The target is the putative transcriptional regulator SauR from Alphaproteobacteria.

Target sequence: MLRAMSVISAVAENEGTLSVAEIAAKIGLPKPTVHRMCQQLEAAGYLLRDIDSRHYGVGHRLWHLGLEVVNAGMKPERRAILQKLVNEIGETCNLSMRIHDQSIYIDRVESRWPLRMHLEPGSMVPLHCTASGKLFLSDMNRARRQKLLSVTQLPTHTPRTITDLDAMEREIELIRKRGYSIDDEEFLEGLVALAVPVRNKQGRVVAGIACHGPTARLTLDQILSFLPSLRNAAADLEDTLPTDDADKDDV

Starting minibinder sequence: SKKKLFLMLMRFFLILLRFFFALKEVQKKPSKKTMKRLNKEYKKAKKAYKKLKKAVKGTNSEKIKVAFEILKILYKIVKKEYKKIIKKNN

All structures and outcomes here are computational predictions, and none has been measured in the laboratory.

## Variant 1: Lys76 to Leu

In silico, changing the binder's Lys76 to Leu sharply lowers affinity relative to the reference, the best design so far and initially the starting sequence. From helix 3, the lysine forms a salt bridge with target Glu13, which leucine cannot do. The variant cannot be placed reliably on the target, so the cause remains uncertain.

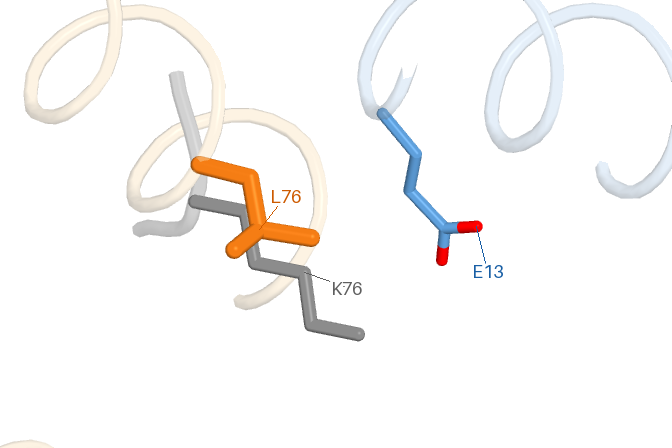
Lys76 to Leu beside Glu13, with the old side chain in gray, the new one in orange and target residues in blue. Dashes in these pictures mark polar contacts in a single prediction; only those that persist from model to model count as bonds in the text.

## Variant 2: Ile15 to Met

The Ile15 to Met variant should bind much as the reference does. Neither side chain at this helix 1 position keeps a stable hold on the target, which probably explains the tolerance.

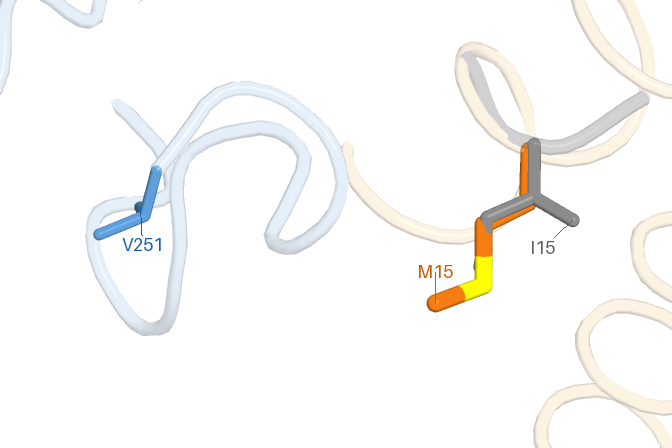
Ile15 to Met, with target Val251.

## Variant 3: Lys3 to Arg and Glu41 to Gln

Together, Lys3 to Arg and Glu41 to Gln appear beneficial to predicted binding, and both enter the reference. In helix 1, Arg3 retains the lysine's contacts with target Met74 and Asp239 and its salt bridge to Glu77, adding a hydrogen bond to the Asp239 backbone. Position 41, in helix 2, only grazes the target's acidic tail before and after, although losing a negative charge may ease its approach. Binder Arg18, Arg37 and Lys44 also gain contacts with that tail. Neither substitution can be credited alone.

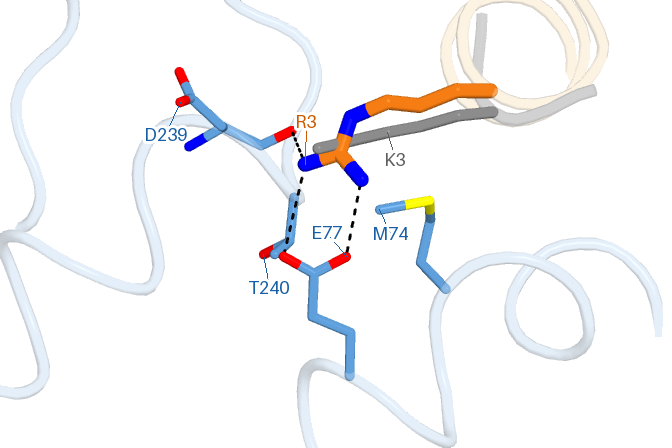
Lys3 to Arg, with target Met74, Glu77, Asp239 and Thr240.

## Variant 4: Arg18 to Ala

Set against the reference, the Arg18 to Ala variant is predicted to bind far more weakly. This helix 1 arginine hydrogen-bonds to the backbone of target Arg98, lies against Ile99 and Asp247, and pairs with Asp250. Alanine touches only Val251, and binder Arg3 and Met10 also lose contacts. The arginine's reach and polar tip probably help seat the helix.

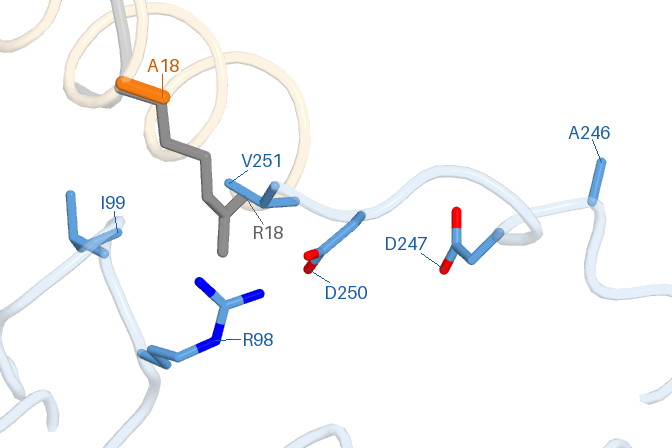
Arg18 to Ala, with target Arg98, Ile99 and tail residues including Asp247 and Asp250.

## Variant 5: Leu14 to Asn

With Leu14 changed to Asn, modelled binding is essentially unaffected. The leucine, in helix 1, rests on target Met97, whereas asparagine only brushes Pro242 and Asp244. Binder Met10 also leaves Met97 and Ile106, suggesting that this hydrophobic patch is dispensable.

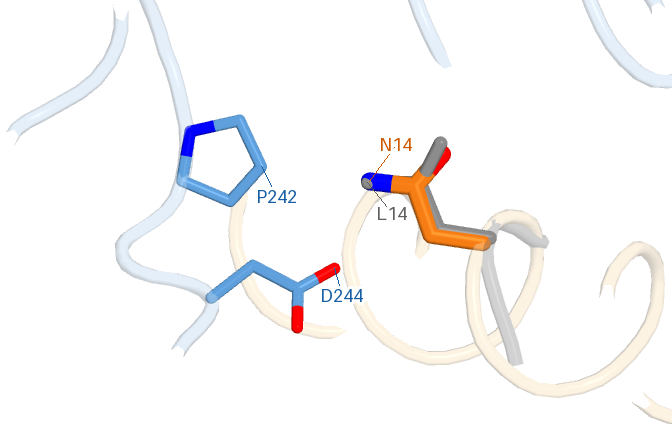
Leu14 to Asn, with the old binder laid onto the new pose and target Pro242 and Asp244 drawn.

## Variant 6: Lys44 to Glu

Lys44 to Glu yields a looser predicted binder than the reference. From helix 2, the lysine forms a salt bridge with target Asp249 and a hydrogen bond to the Ala246 backbone. Glutamate makes neither, and binder Arg18 loses its links to Arg98 and Asp250. Repulsion from the acidic tail is a plausible cause.

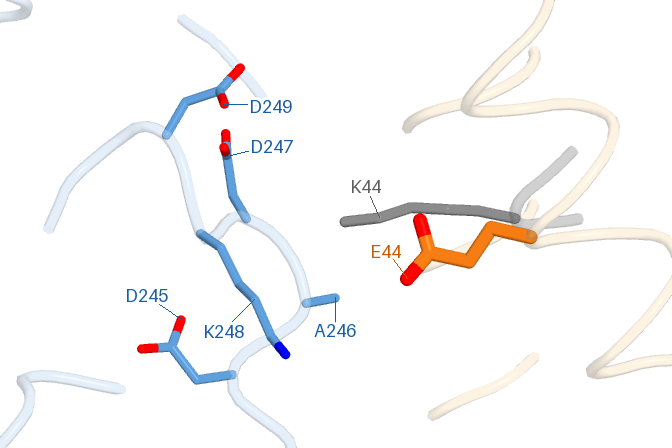
Lys44 to Glu, with the target segment from Asp245 to Asp249.

## Variant 7: Arg3 to Ser

Computed affinity falls steeply when Arg3 becomes Ser. Serine is uncharged and probably too short to span target Met74, Glu77 and Asp239 as arginine does. This remains an inference, since no dependable binding arrangement emerges.

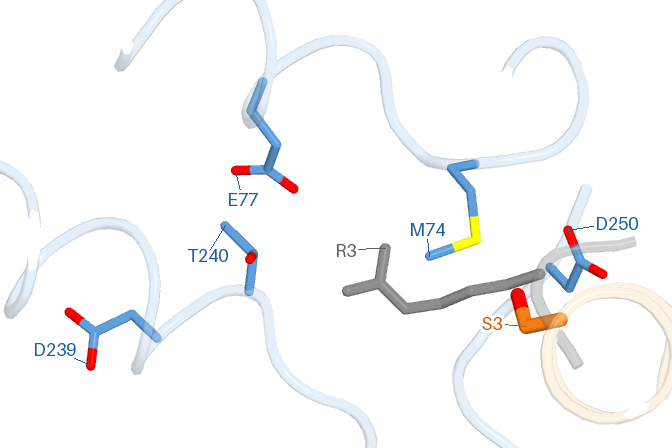
Arg3 to Ser, with target Met74, Glu77, Asp239, Thr240 and Asp250.

## Variant 8: Met10 to Leu

The Met10 to Leu variant should bind about as avidly as the reference. In helix 1, leucine keeps the methionine's contacts with target Val70 and Pro242 but gives up Arg78, Met97, Ile106 and Leu241. The shorter hydrophobic side chain apparently suffices.

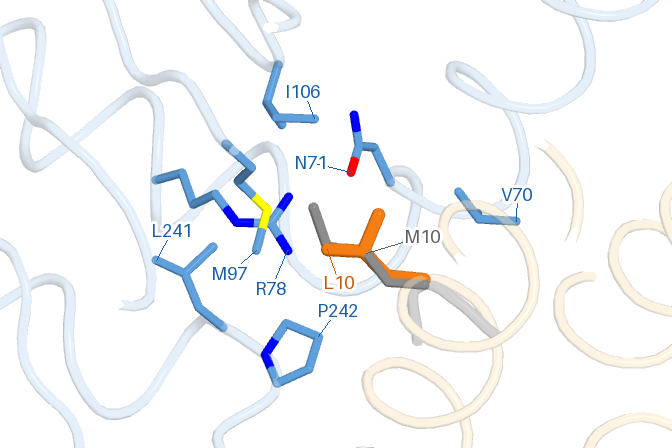
Met10 to Leu, with target residues including Val70, Met97, Ile106 and Pro242.

## Variant 9: Phe20 to Arg

Phe20 to Arg appears highly beneficial to predicted binding and joins the reference. Both side chains lie against target Trp63 from helix 1. Arginine can offer an indole ring a cation–π interaction while tolerating solvent better than phenylalanine, which may matter here. The contacts themselves do not explain the gain, as binder Arg37 and Ile73 actually lose interactions.

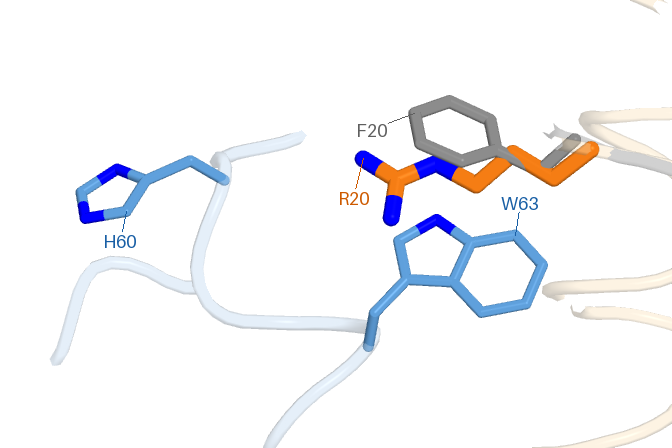
Phe20 to Arg, with target His60 and Trp63.

## Variant 10: Leu74 to Ile

Compared with the new reference, the Leu74 to Ile variant binds more weakly in the prediction. Both isomers contact target Leu62 and Trp63 from helix 3. With the partners unchanged, shape is a possible explanation: isoleucine branches nearer the backbone and may fit the helix or surface less well.

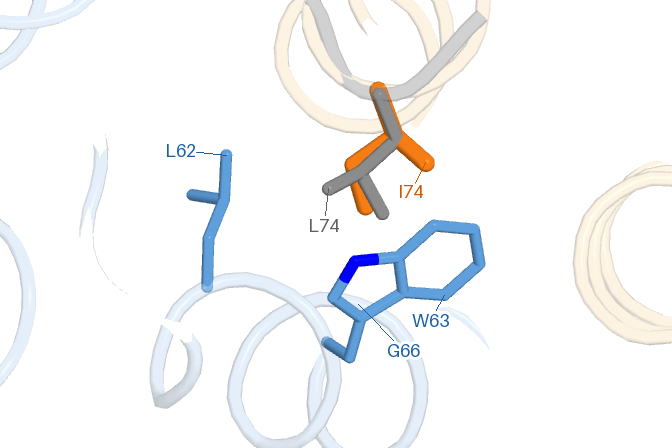
Leu74 to Ile, with target Leu62, Trp63 and Gly66.

## Variant 11: Arg37 to Ile and Glu69 to Phe

When Arg37 to Ile is combined with Glu69 to Phe, expected binding is little changed. Position 37, in helix 2, trades target His100 for Val251, while position 69, in helix 3, keeps Met5 and adds Ser9. Both sites may be permissive, or their effects may cancel.

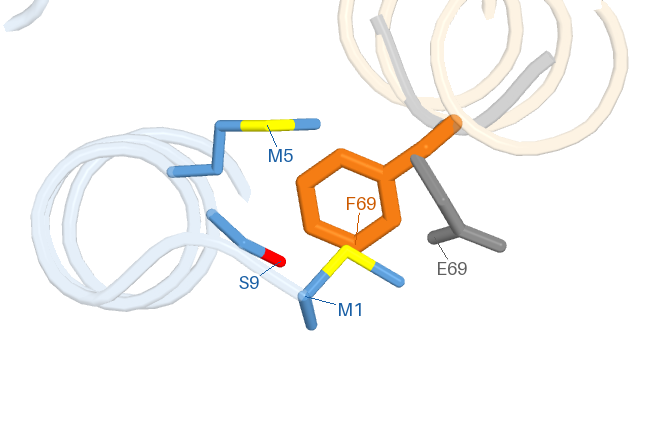
Glu69 to Phe, with target Met1, Met5 and Ser9.

## Variant 12: Ile70 to Phe and Lys80 to Tyr

Ile70 to Phe with Lys80 to Tyr, both in helix 3, gives a looser modelled complex. Phe70 keeps target Leu65 and reaches Met5, Leu62 and Gly66, but leaves Val69. Tyr80 replaces the lysine's hydrogen bonding to the Ala12 and Asn14 backbone with bonding to that of Glu15. Binder Leu9, Ala67 and Glu69 lose contacts, suggesting that added bulk shifts the fit, though either substitution could be responsible.

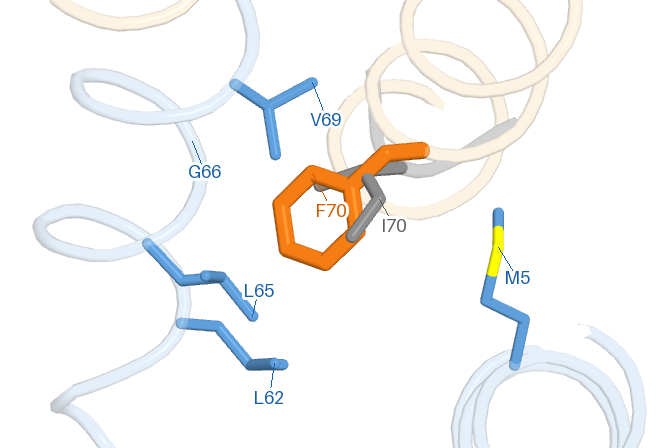
Ile70 to Phe, with target Met5, Leu62, Leu65, Gly66 and Val69.

## Variant 13: Arg3 to Lys

In silico, returning Arg3 to Lys leaves affinity on par with the reference. Lysine keeps the contact with target Met74 and the hydrogen bond to the Asp239 backbone, though not the Glu77 salt bridge. Either long, basic side chain seems adequate, so the gain in variant 3 need not have come from arginine.

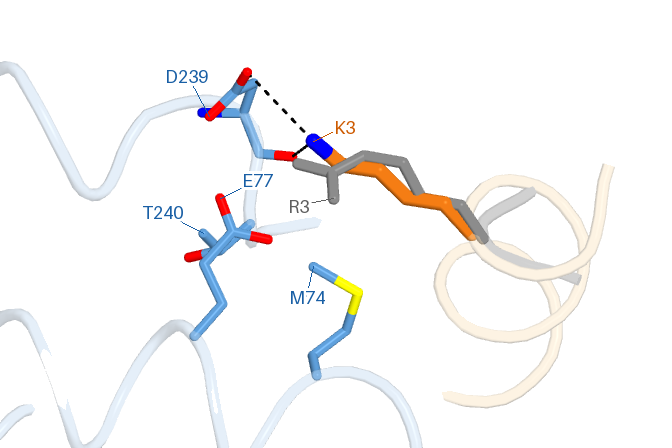
Arg3 to Lys, with target Met74, Glu77, Asp239 and Thr240.

## Variant 14: Lys44 to Arg and Lys76 to Leu

A variant carrying Lys44 to Arg and Lys76 to Leu should bind much like the reference. Arg44 stays positive but exchanges the salt bridge to target Asp249 for contact with Lys248. Leu76 still touches Glu13, without charge pairing. Neither salt bridge is therefore indispensable here, and the penalty in variant 1 seems to depend on the surrounding sequence.

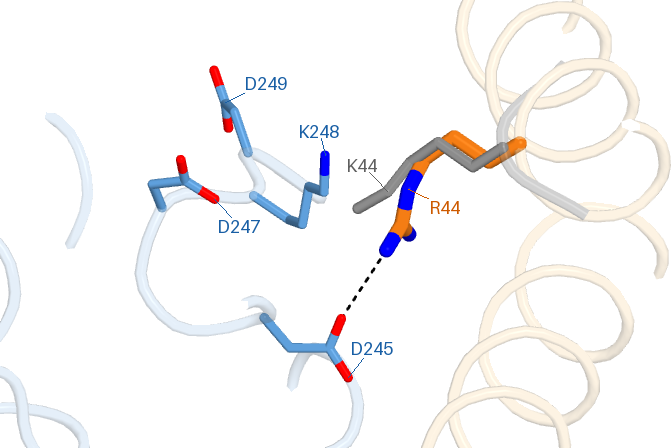
Lys44 to Arg, with target Asp245, Asp247, Lys248 and Asp249.

## Variant 15: Glu25 to Ala

Glu25 to Ala appears inconsequential for predicted binding. The glutamate, in helix 1, only skims target His100 and alanine has no lasting contact, so there is probably little to lose.

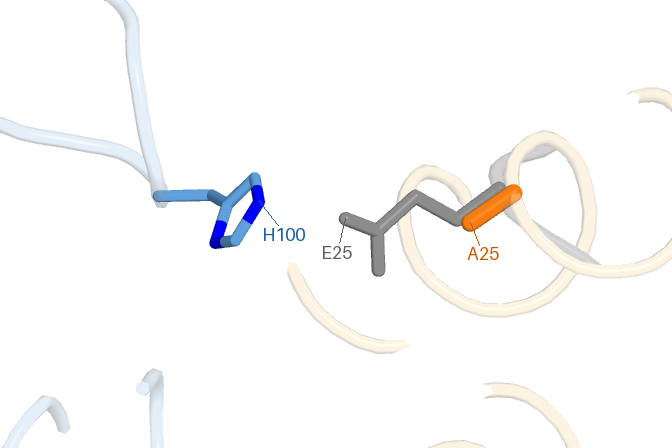
Glu25 to Ala, with target His100.

## Variant 16: Glu25 to Lys

The Glu25 to Lys variant and the reference are predicted to bind about equally. Lysine replaces the slight contact with target His100 with a salt bridge to Asp101. At the edge of the interface, such a pair may barely repay the cost of displacing water.

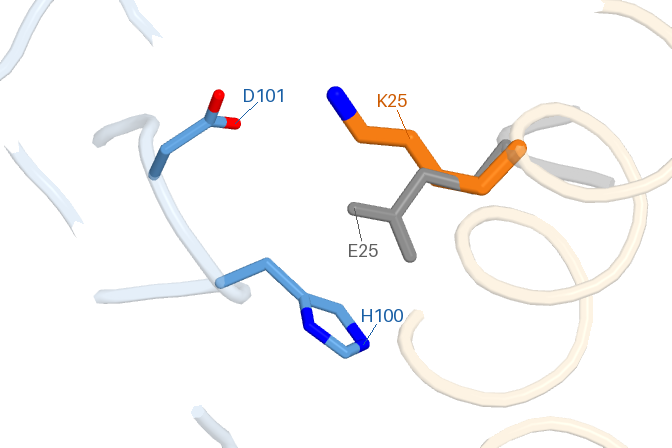
Glu25 to Lys, with target His100 and Asp101.

## Variant 17: Arg11 to Asn

With Arg11 changed to Asn, computed binding is largely unaffected. Both residues touch target Pro242 from helix 1, and the arginine has no salt bridge in this reference, so its charge probably adds little.

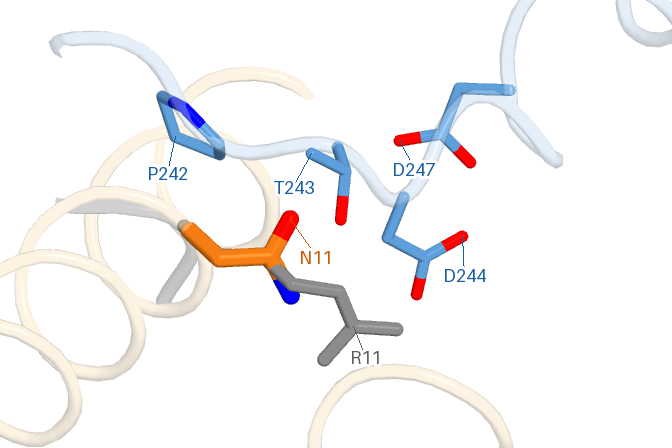
Arg11 to Asn, with target Pro242, Thr243, Asp244 and Asp247.

## What the predictions favor

The best design is variant 9, which carries Lys3 to Arg, Glu41 to Gln and Phe20 to Arg. It has a confidently modelled interface and is predicted to bind far better than the starting design.

Final sequence: SKRKLFLMLMRFFLILLRFRFALKEVQKKPSKKTMKRLNKQYKKAKKAYKKLKKAVKGTNSEKIKVAFEILKILYKIVKKEYKKIIKKNN

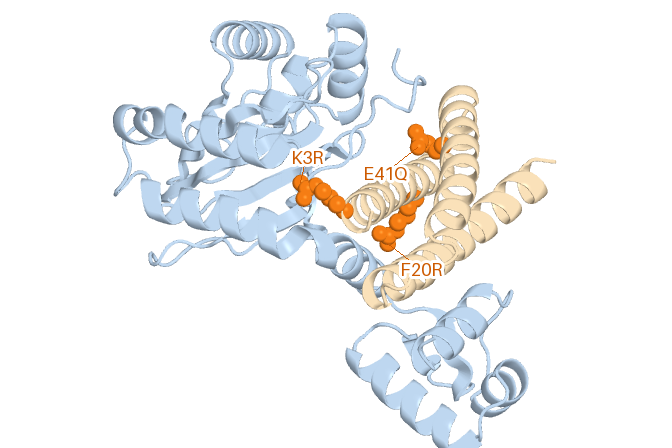
The final complex, with the target in pale blue, the binder in pale orange and side chains that differ from the start as orange spheres.

The predictions favor a hydrophobic face from binder helices 1 and 3 over the target helix spanning Leu62 to Val70. Binder Phe13, Leu16, Leu17 and Val78, all untested, surround target Trp63, beside which leucine is preferred to isoleucine at binder position 74 and arginine strongly preferred to phenylalanine at position 20.

Around this core, the models favor long, basic binder side chains: arginine or lysine at position 3 near target Glu77 and Asp239, arginine at 18 against the target Arg98 backbone, and a positive residue at 44 facing the acidic tail. Binder positions 10, 11, 14, 15 and 25 tolerate the substitutions tried, while leucine at 76 is tolerated in only one of the two settings examined. The changes to avoid are small residues at 3 or 18, a negative charge at 44, isoleucine at 74, and the pairing of aromatic residues at 70 and 80.